Mutating a minibinder against a Spizellomyces Mss4-like protein

The target, an Mss4-like protein from Spizellomyces (possibly one domain of it): MAADLVPYTTVQETHIQLTNEANANAHDIHCPACKSLILKRGVATQVEHDASVNLPSYTSTTAPPFNWAVPTMMHFENIGFSHAVDGRRFLACADCEGGPVGYAGEGTFLIAGDRVRYGVGR

The starting binder, 65 residues long: SLPEMEKAIKFLEAKAKEVRENGIAKVNRKQFEFIYRVLEEEKASGNPNKEKIDKIESLMREVFQ

Here is the predicted structure of the unmutated complex.
Amino acid sequence: MAADLVPYTTVQETHIQLTNEANANAHDIHCPACKSLILKRGVATQVEHDASVNLPSYTSTTAPPFNWAVPTMMHFENIGFSHAVDGRRFLACADCEGGPVGYAGEGTFLIAGDRVRYGVGR
Amino acid sequence: SLPEMEKAIKFLEAKAKEVRENGIAKVNRKQFEFIYRVLEEEKASGNPNKEKIDKIESLMREVFQ
């Protein structure tokens, strides 16, 4: 059976720890829509979000509360890259094109902490 | 190897076309691992093909950067 995938709102409500001792993601990171694996646990680092960057959504454009910094593209289990707009690309799930789940630019790759699901209990 | 370098180039050219036509270039971990492995092996070889290395890196910037 597949493990339940936990949204960020549930993480906040239940105080689930998202980082390990090295400040890396303690849980696998999945697409919020189709649940495809985007990042295995341990590969990304929690970082502050650049307040000048907003990610679009269906209802609003919002700044994520934090991002997962991915050190190289090789760590993505699957990902989609949009064309560049103002020197940045949006990142989306490759399996369903759900997103954006993050953005990339100038060699940085960032996944929004509130736009993914966490494979807790793994 | 030169056949693997050419395969990586064709793959990346297809991804550049994919983003132009569909708005998104989709890549998975095995595809990333292939590109990086091909580059690492060529750069470490006794006679690296600079032209092909430069082409692969240029395409990667076009699609992902």
């Amino acid at each position: 059976m597949a493990a339940d995938l936990v949204p960020y709102t549930t993480v906040q409500e239940t105080h689930i720890q998202l980082t390990n001792e090295a400040n890396a993601n303690a849980h696998d990171i999945h697409c919020p829509a189709c649940k495809s694996l985007i990042l295995k646990r341990g590969v990304a680092t929690q970082v502050e979000h650049d307040a000048s960057v907003n990610l679009p959504s269906y209802t609003s454009t919002t700044a994520p509360p934090f991002n997962w910094a991915v050190p190289t593209m090789m760590h993505f289990e699957n990902i989609g890259f949009s064309h560049a707009v103002d020197g940045r690309r949006f990142l989306a799930c490759a399996d369903c094109e759900g997103g954006p789940v993050g953005y990339a630019g100038e060699g940085t790759f960032l996944i929004a902490g509130d736009r993914v699901r966490y494979g807790v209990g793994r | 190897s030169l056949p693997e370098m050419e395969k990586a180039i064709k793959f990346l050219e297809a991804k550049a076309k994919e983003v132009r036509e569909n708005g998104i270039a989709k890549v998975n971990r095995k595809q990333f691992e292939f590109i990086y492995r091909v580059l690492e092996e060529e750069k470490a070889s006794g006679n690296p093909n600079k032209e092909k290395i430069d082409k692969i890196e240029s395409l990667m910037r076009e699609v992902f950067q």

The site centres on the target strand running from N78 to S82, with helical M73 and M74 and loop residue E77 before it, and H83, R89 and E97 nearby. The binder pairs its own strand with this one and sets three helices around it. None of these binders has been made or assayed, so every structure and outcome is a prediction.

Each mutant is compared with the parent sequence, the best design so far, which changes only when stated. All mutations are in the binder, and residues numbered above 65 belong to the target.

1. What does F64Y do in the third helix, where F64 rests against M73 and F81? The modelled interface deteriorates sharply, and no reliable pose emerges. The added hydroxyl may be hard to accommodate against these nonpolar side chains.

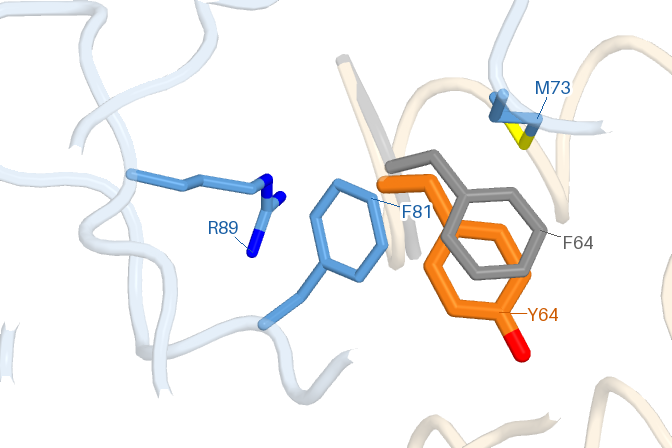
F64Y near M73, F81 and R89, with the old side chain gray, the new one orange and target residues blue. Dashes in these pictures mark polar contacts in a single prediction; the description keeps to bonds found in a majority of the models.

2. How does V63T fare next door, where the backbone of V63 hydrogen-bonds to R89? Predicted binding is essentially unchanged. Threonine keeps that bond, as might be expected of a similarly shaped residue making a main-chain contact.

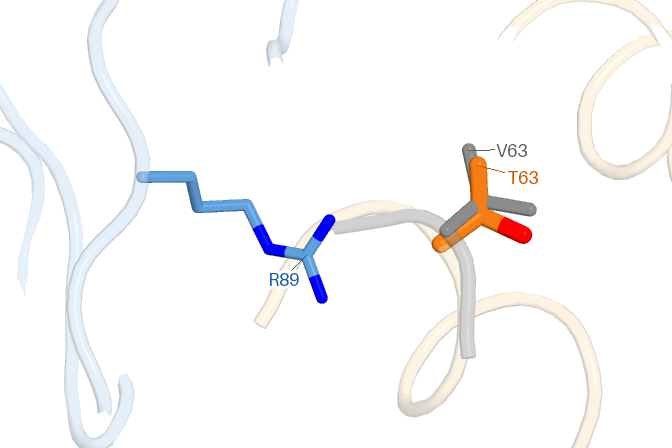
V63T beside target R89.

3. What about I24H+E33D+E62L, given that I24 lies against G80 and E97, E33 touches M74, and the backbone of E62 bonds to R89? The mutant is predicted to bind far worse. Without a dependable pose, the blame cannot be divided among the three.

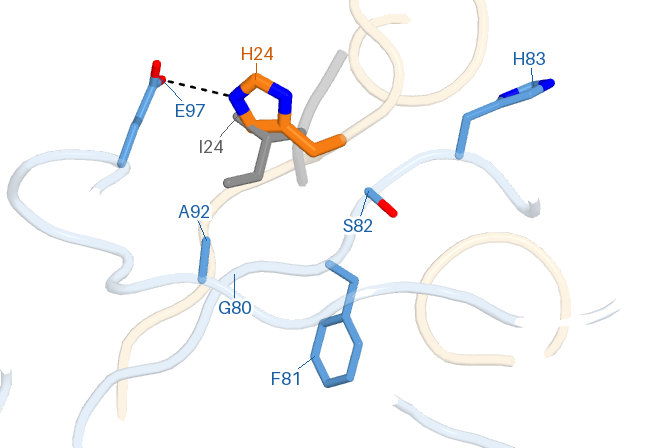
I24H with target G80, F81, S82 and E97.

4. What follows from A25R+Y36W, where A25 pairs its backbone with F81 and Y36 leans on M73 and M74? It underperforms badly in silico and finds no convincing pose. Both side chains grow, so crowding at either position is plausible.

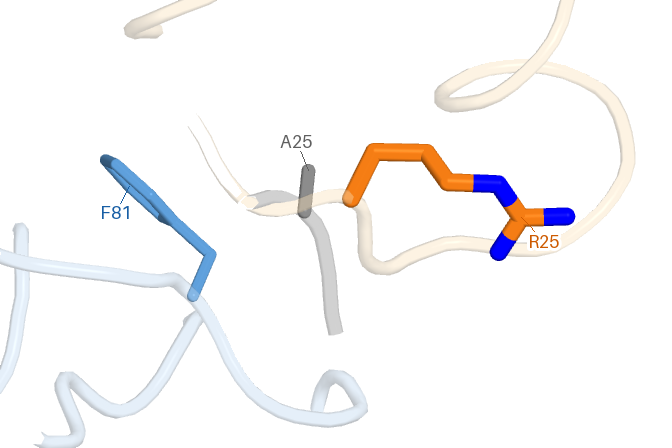
A25R beside target F81.

5. How does V19Q+V63T compare, with first-helix V19 touching S82 and H83 and V63 bonded to R89? The modelled interface improves, and this becomes the parent sequence. Q19 keeps the packing and adds hydrogen bonds to the backbone of F81 and S82. Since V63T alone is neutral, the glutamine amide probably supplies the gain.

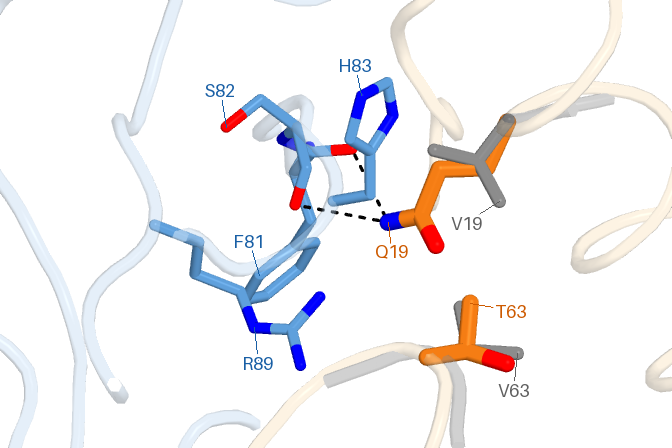
V19Q and V63T with target F81, S82, H83 and R89.

6. What comes of N28I+M60K, when N28 sits against N78 and M60 only grazes M73? The pair is predicted to diminish binding. Both new residues make only glancing contact, and binder R29 loses its backbone bond to F76. A small shift at the strand's end may be involved.

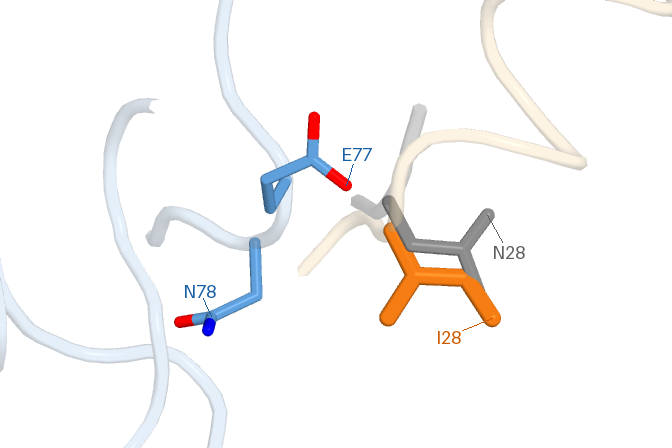
N28I near target E77 and N78.

7. What happens with R29K in the second helix, where R29 forms a salt bridge with E77, pairs its backbone with E77 and lies near the target's K40? The mutant performs about equally in silico. Lysine retains both links to E77 and bonds to the backbone of M74, suggesting that either positive side chain serves.

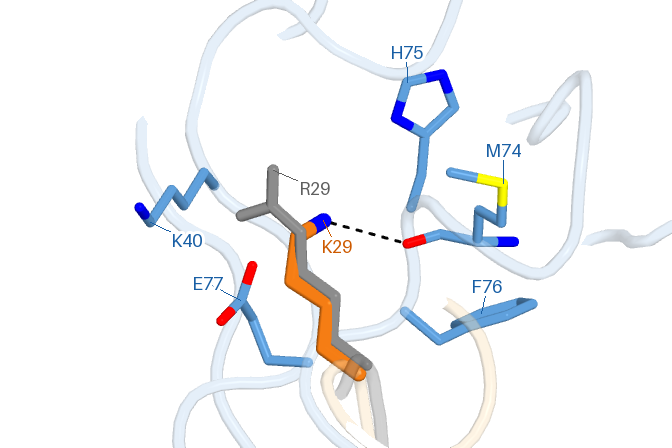
R29K with target K40, M74, F76 and E77.

8. What is the effect of N22K+K30E+F32I, where only F32 has steady contacts, with M73, M74, I79 and F81? The trio is predicted to boost binding and becomes the parent sequence. I32 touches just the methionines, while binder V27 now packs against I79 and K26 bonds to the backbone of C96. K22 and E30 make no lasting contact. A smaller residue at 32 may let the strand settle, but no mutation is tested alone.

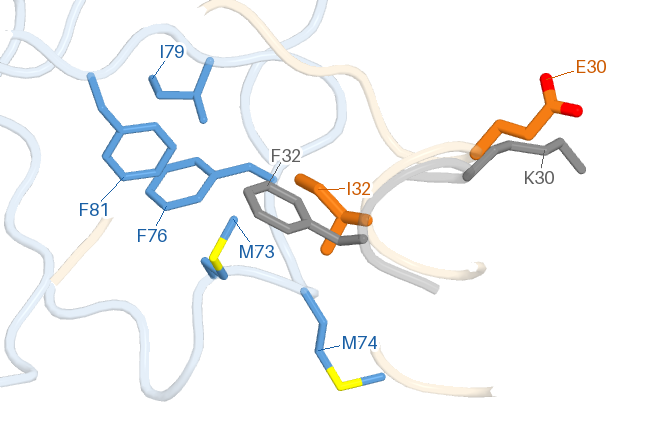
F32I and K30E with target M73, M74, I79 and F81.

9. Where does A25W+N28R+I32Y lead, with A25 paired to F81, N28 brushing E77 and N78, and I32 on the methionines? The modelled interface deteriorates severely, leaving no trustworthy pose. All three replacements are bulkier, and any could obstruct the fit.

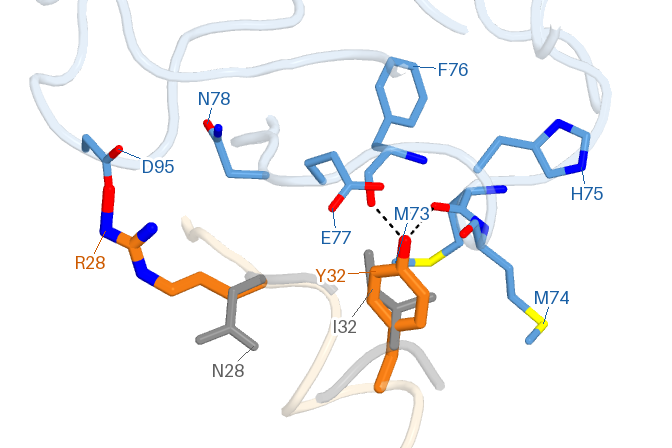
I32Y and N28R with target M73, M74, E77 and N78.

10. And G23F+V27G+T63N, where loop residue G23 skims F81 to H83, V27 pairs with I79 and packs on I79 and F81, and T63 bonds to R89? Predicted binding is far worse, with no credible pose. Removing a glycine could strain the loop and adding one could loosen the strand, though the causes are not separable.

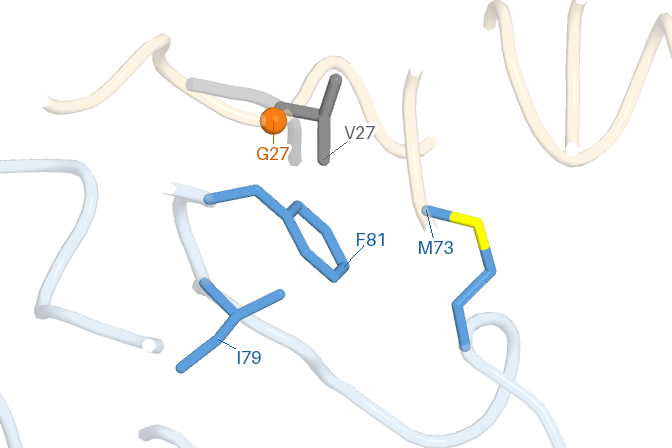
V27G with target M73, I79 and F81.

11. What does I24Q+F64S do, with I24 on G80 and F81, and F64 on M73 and F81? It underperforms in silico. Q24 no longer packs against F81, and S64 exchanges M73 for F109. New hydrogen bonds elsewhere, including binder Q19 to R89, apparently fail to repay the lost nonpolar contact.

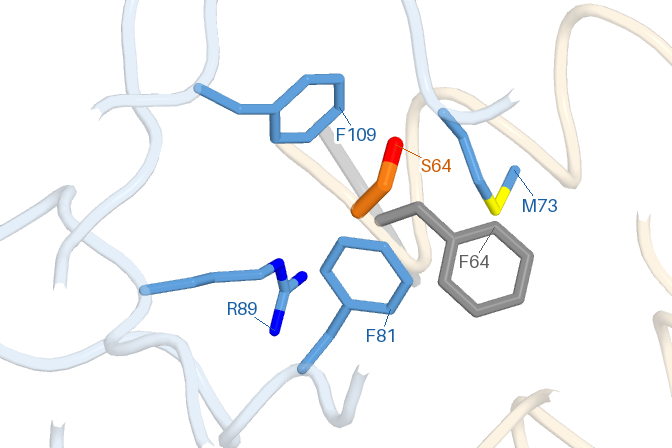
F64S with target M73, F81, R89 and F109.

12. How does V27Q+Q65S fare, where V27 lies on I79 and F81 and the terminal Q65 bonds through its backbone to R89? It is predicted to bind worse. S65 keeps its bond. Q27 adds a hydrogen bond to the backbone of I79 but gives up the packing, which is the likelier cost.

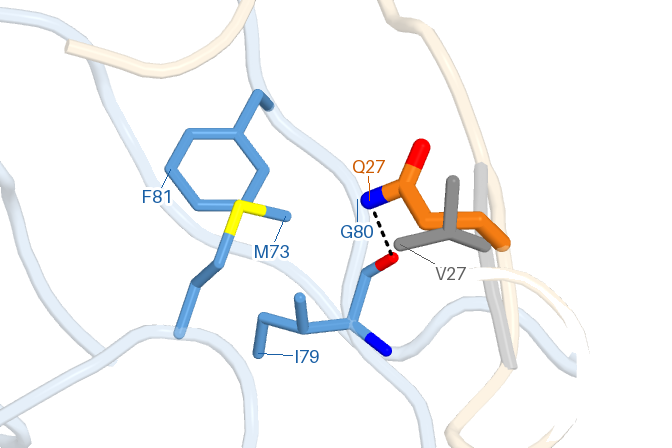
V27Q with target M73, I79, G80 and F81.

13. What if F64L alone alters the contact with M73 and F81? The modelled interface deteriorates. Leucine still reaches both residues, so nonpolar character seems insufficient, and the broad, flat ring probably fits better.

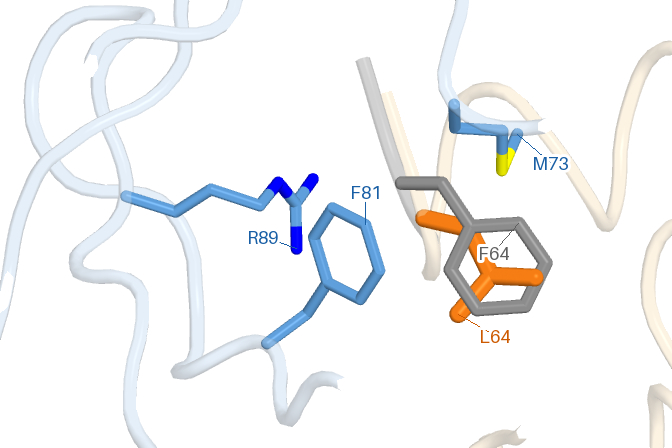
F64L with target M73, F81 and R89.

14. What results from A25D+F64S, which changes the alanine paired with F81 and the ring lying on M73 and F81? The mutant is predicted to bind far worse and has no reliable pose. F64S costs less in mutant 11, with a different partner, so suspicion falls on placing a charge beside F81.

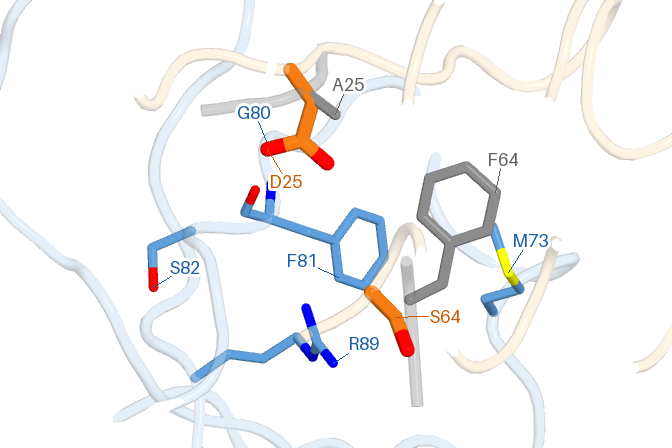
F64S and A25D laid onto the earlier design's pose, with target M73, G80, F81 and S82.

15. What about the reversions Q19V+K22N, where Q19 bonds to the backbone of F81 and S82 and K22 has no steady partner? They are predicted to diminish binding. V19 still touches S82 and H83 but cannot make those bonds, and binder K26 loses its link to C96. This agrees with mutant 5, although K22N may contribute.

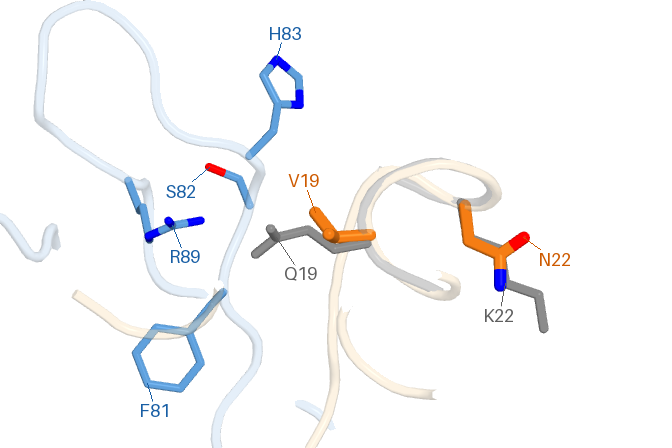
Q19V and K22N with target F81, S82 and H83.

16. How does R29M compare, given the packing, backbone pairing and salt bridge between R29 and E77? It underperforms by a wide margin in silico. Methionine preserves the packing and pairing but not the salt bridge. With lysine tolerated earlier, positive charge looks like the important feature.

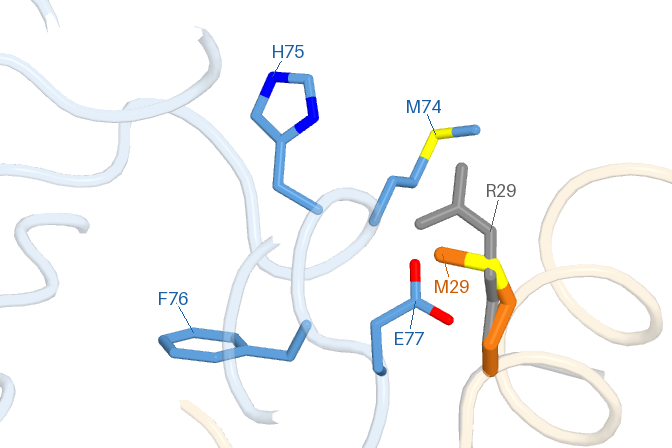
R29M with target M74, F76 and E77.

17. What comes of F64V+Q65M, with F64 on M73 and F81 and Q65 bonded to R89? The modelled interface deteriorates greatly. V64 keeps both partners and M65 adds contact with M73, so the contacts alone do not explain it. Valine's smaller surface and poor fit in helices may matter.

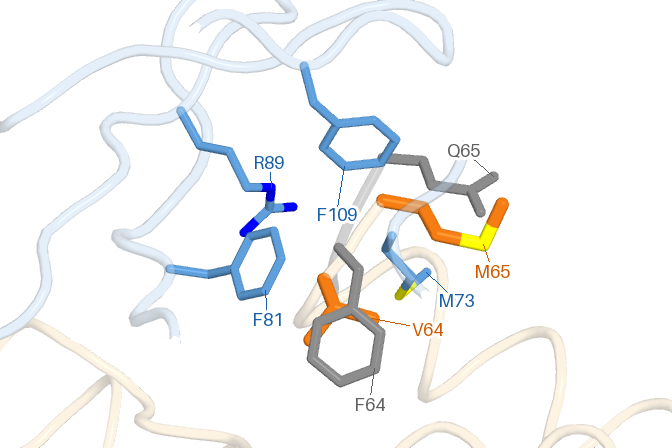
F64V and Q65M with target M73, F81, R89 and F109.

18. What does R29H+I32M+T63E do, where R29 bridges to E77, I32 touches M73 and M74, and T63 bonds to R89? Predicted binding is far worse. H29 bonds to the backbone of M74, M32 also reaches F76, and E63 keeps its bond, but the salt bridge disappears. Histidine is mostly uncharged, so this may echo R29M, though the other mutations could share the blame.

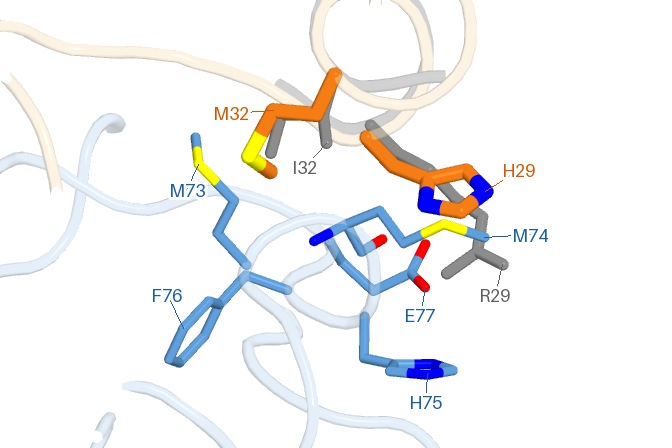
R29H and I32M with target M73, M74, F76 and E77.

19. What happens with V27L, where V27 pairs with I79 and packs against I79 and F81? It outperforms the parent sequence in silico and replaces it. L27 keeps the backbone pairing and rests on F81, though no longer on I79, while binder R29 and I32 gain contacts with F76. The longer side chain may seat the neighbouring helix better.

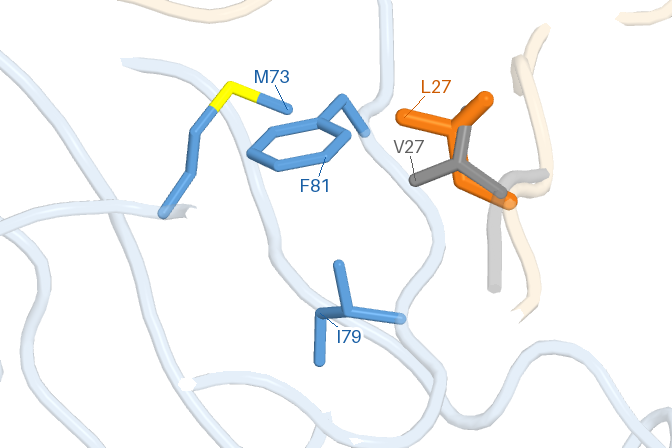
V27L with target M73, I79 and F81.

The best design carries V19Q+N22K+V27L+K30E+F32I+V63T and is predicted to bind far better than the start, with a confidently modelled interface: SLPEMEKAIKFLEAKAKEQREKGIAKLNREQIEFIYRVLEEEKASGNPNKEKIDKIESLMRETFQ

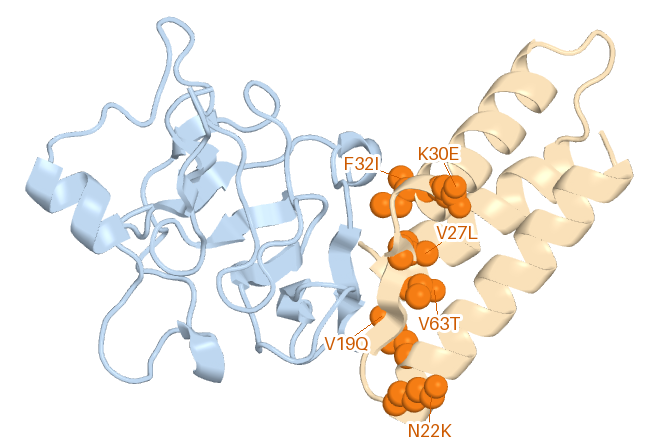
The final complex, target pale blue and binder pale orange, with side chains that differ from the start as orange spheres.

The predictions favor a binder strand that pairs with I79 and F81 through positions 27 and 25, with nonpolar side chains covering M73, M74 and F81. Leucine does best among the residues tried at 27, and phenylalanine at 64. I24, I32 and Y36 complete this surface, although their separate contributions are untested.

Around it, the predictions favor glutamine at 19 to reach the backbone of F81 and S82, and arginine or lysine at 29 near E77. In the final model R29 bonds to the backbone of M74 and F76 and shows no salt bridge, so its value may extend beyond that ion pair. Binder K26 pairs with E97, and the end of the third helix meets R89 through its backbone, with valine or threonine tolerated at 63.

The models argue against losing the positive charge at 29, shrinking or hydroxylating F64 and, less certainly, putting glycine or a polar residue at 27. Every mutant with a bulky or charged replacement for A25 loses its pose, always alongside other mutations, so alanine remains the cautious choice there.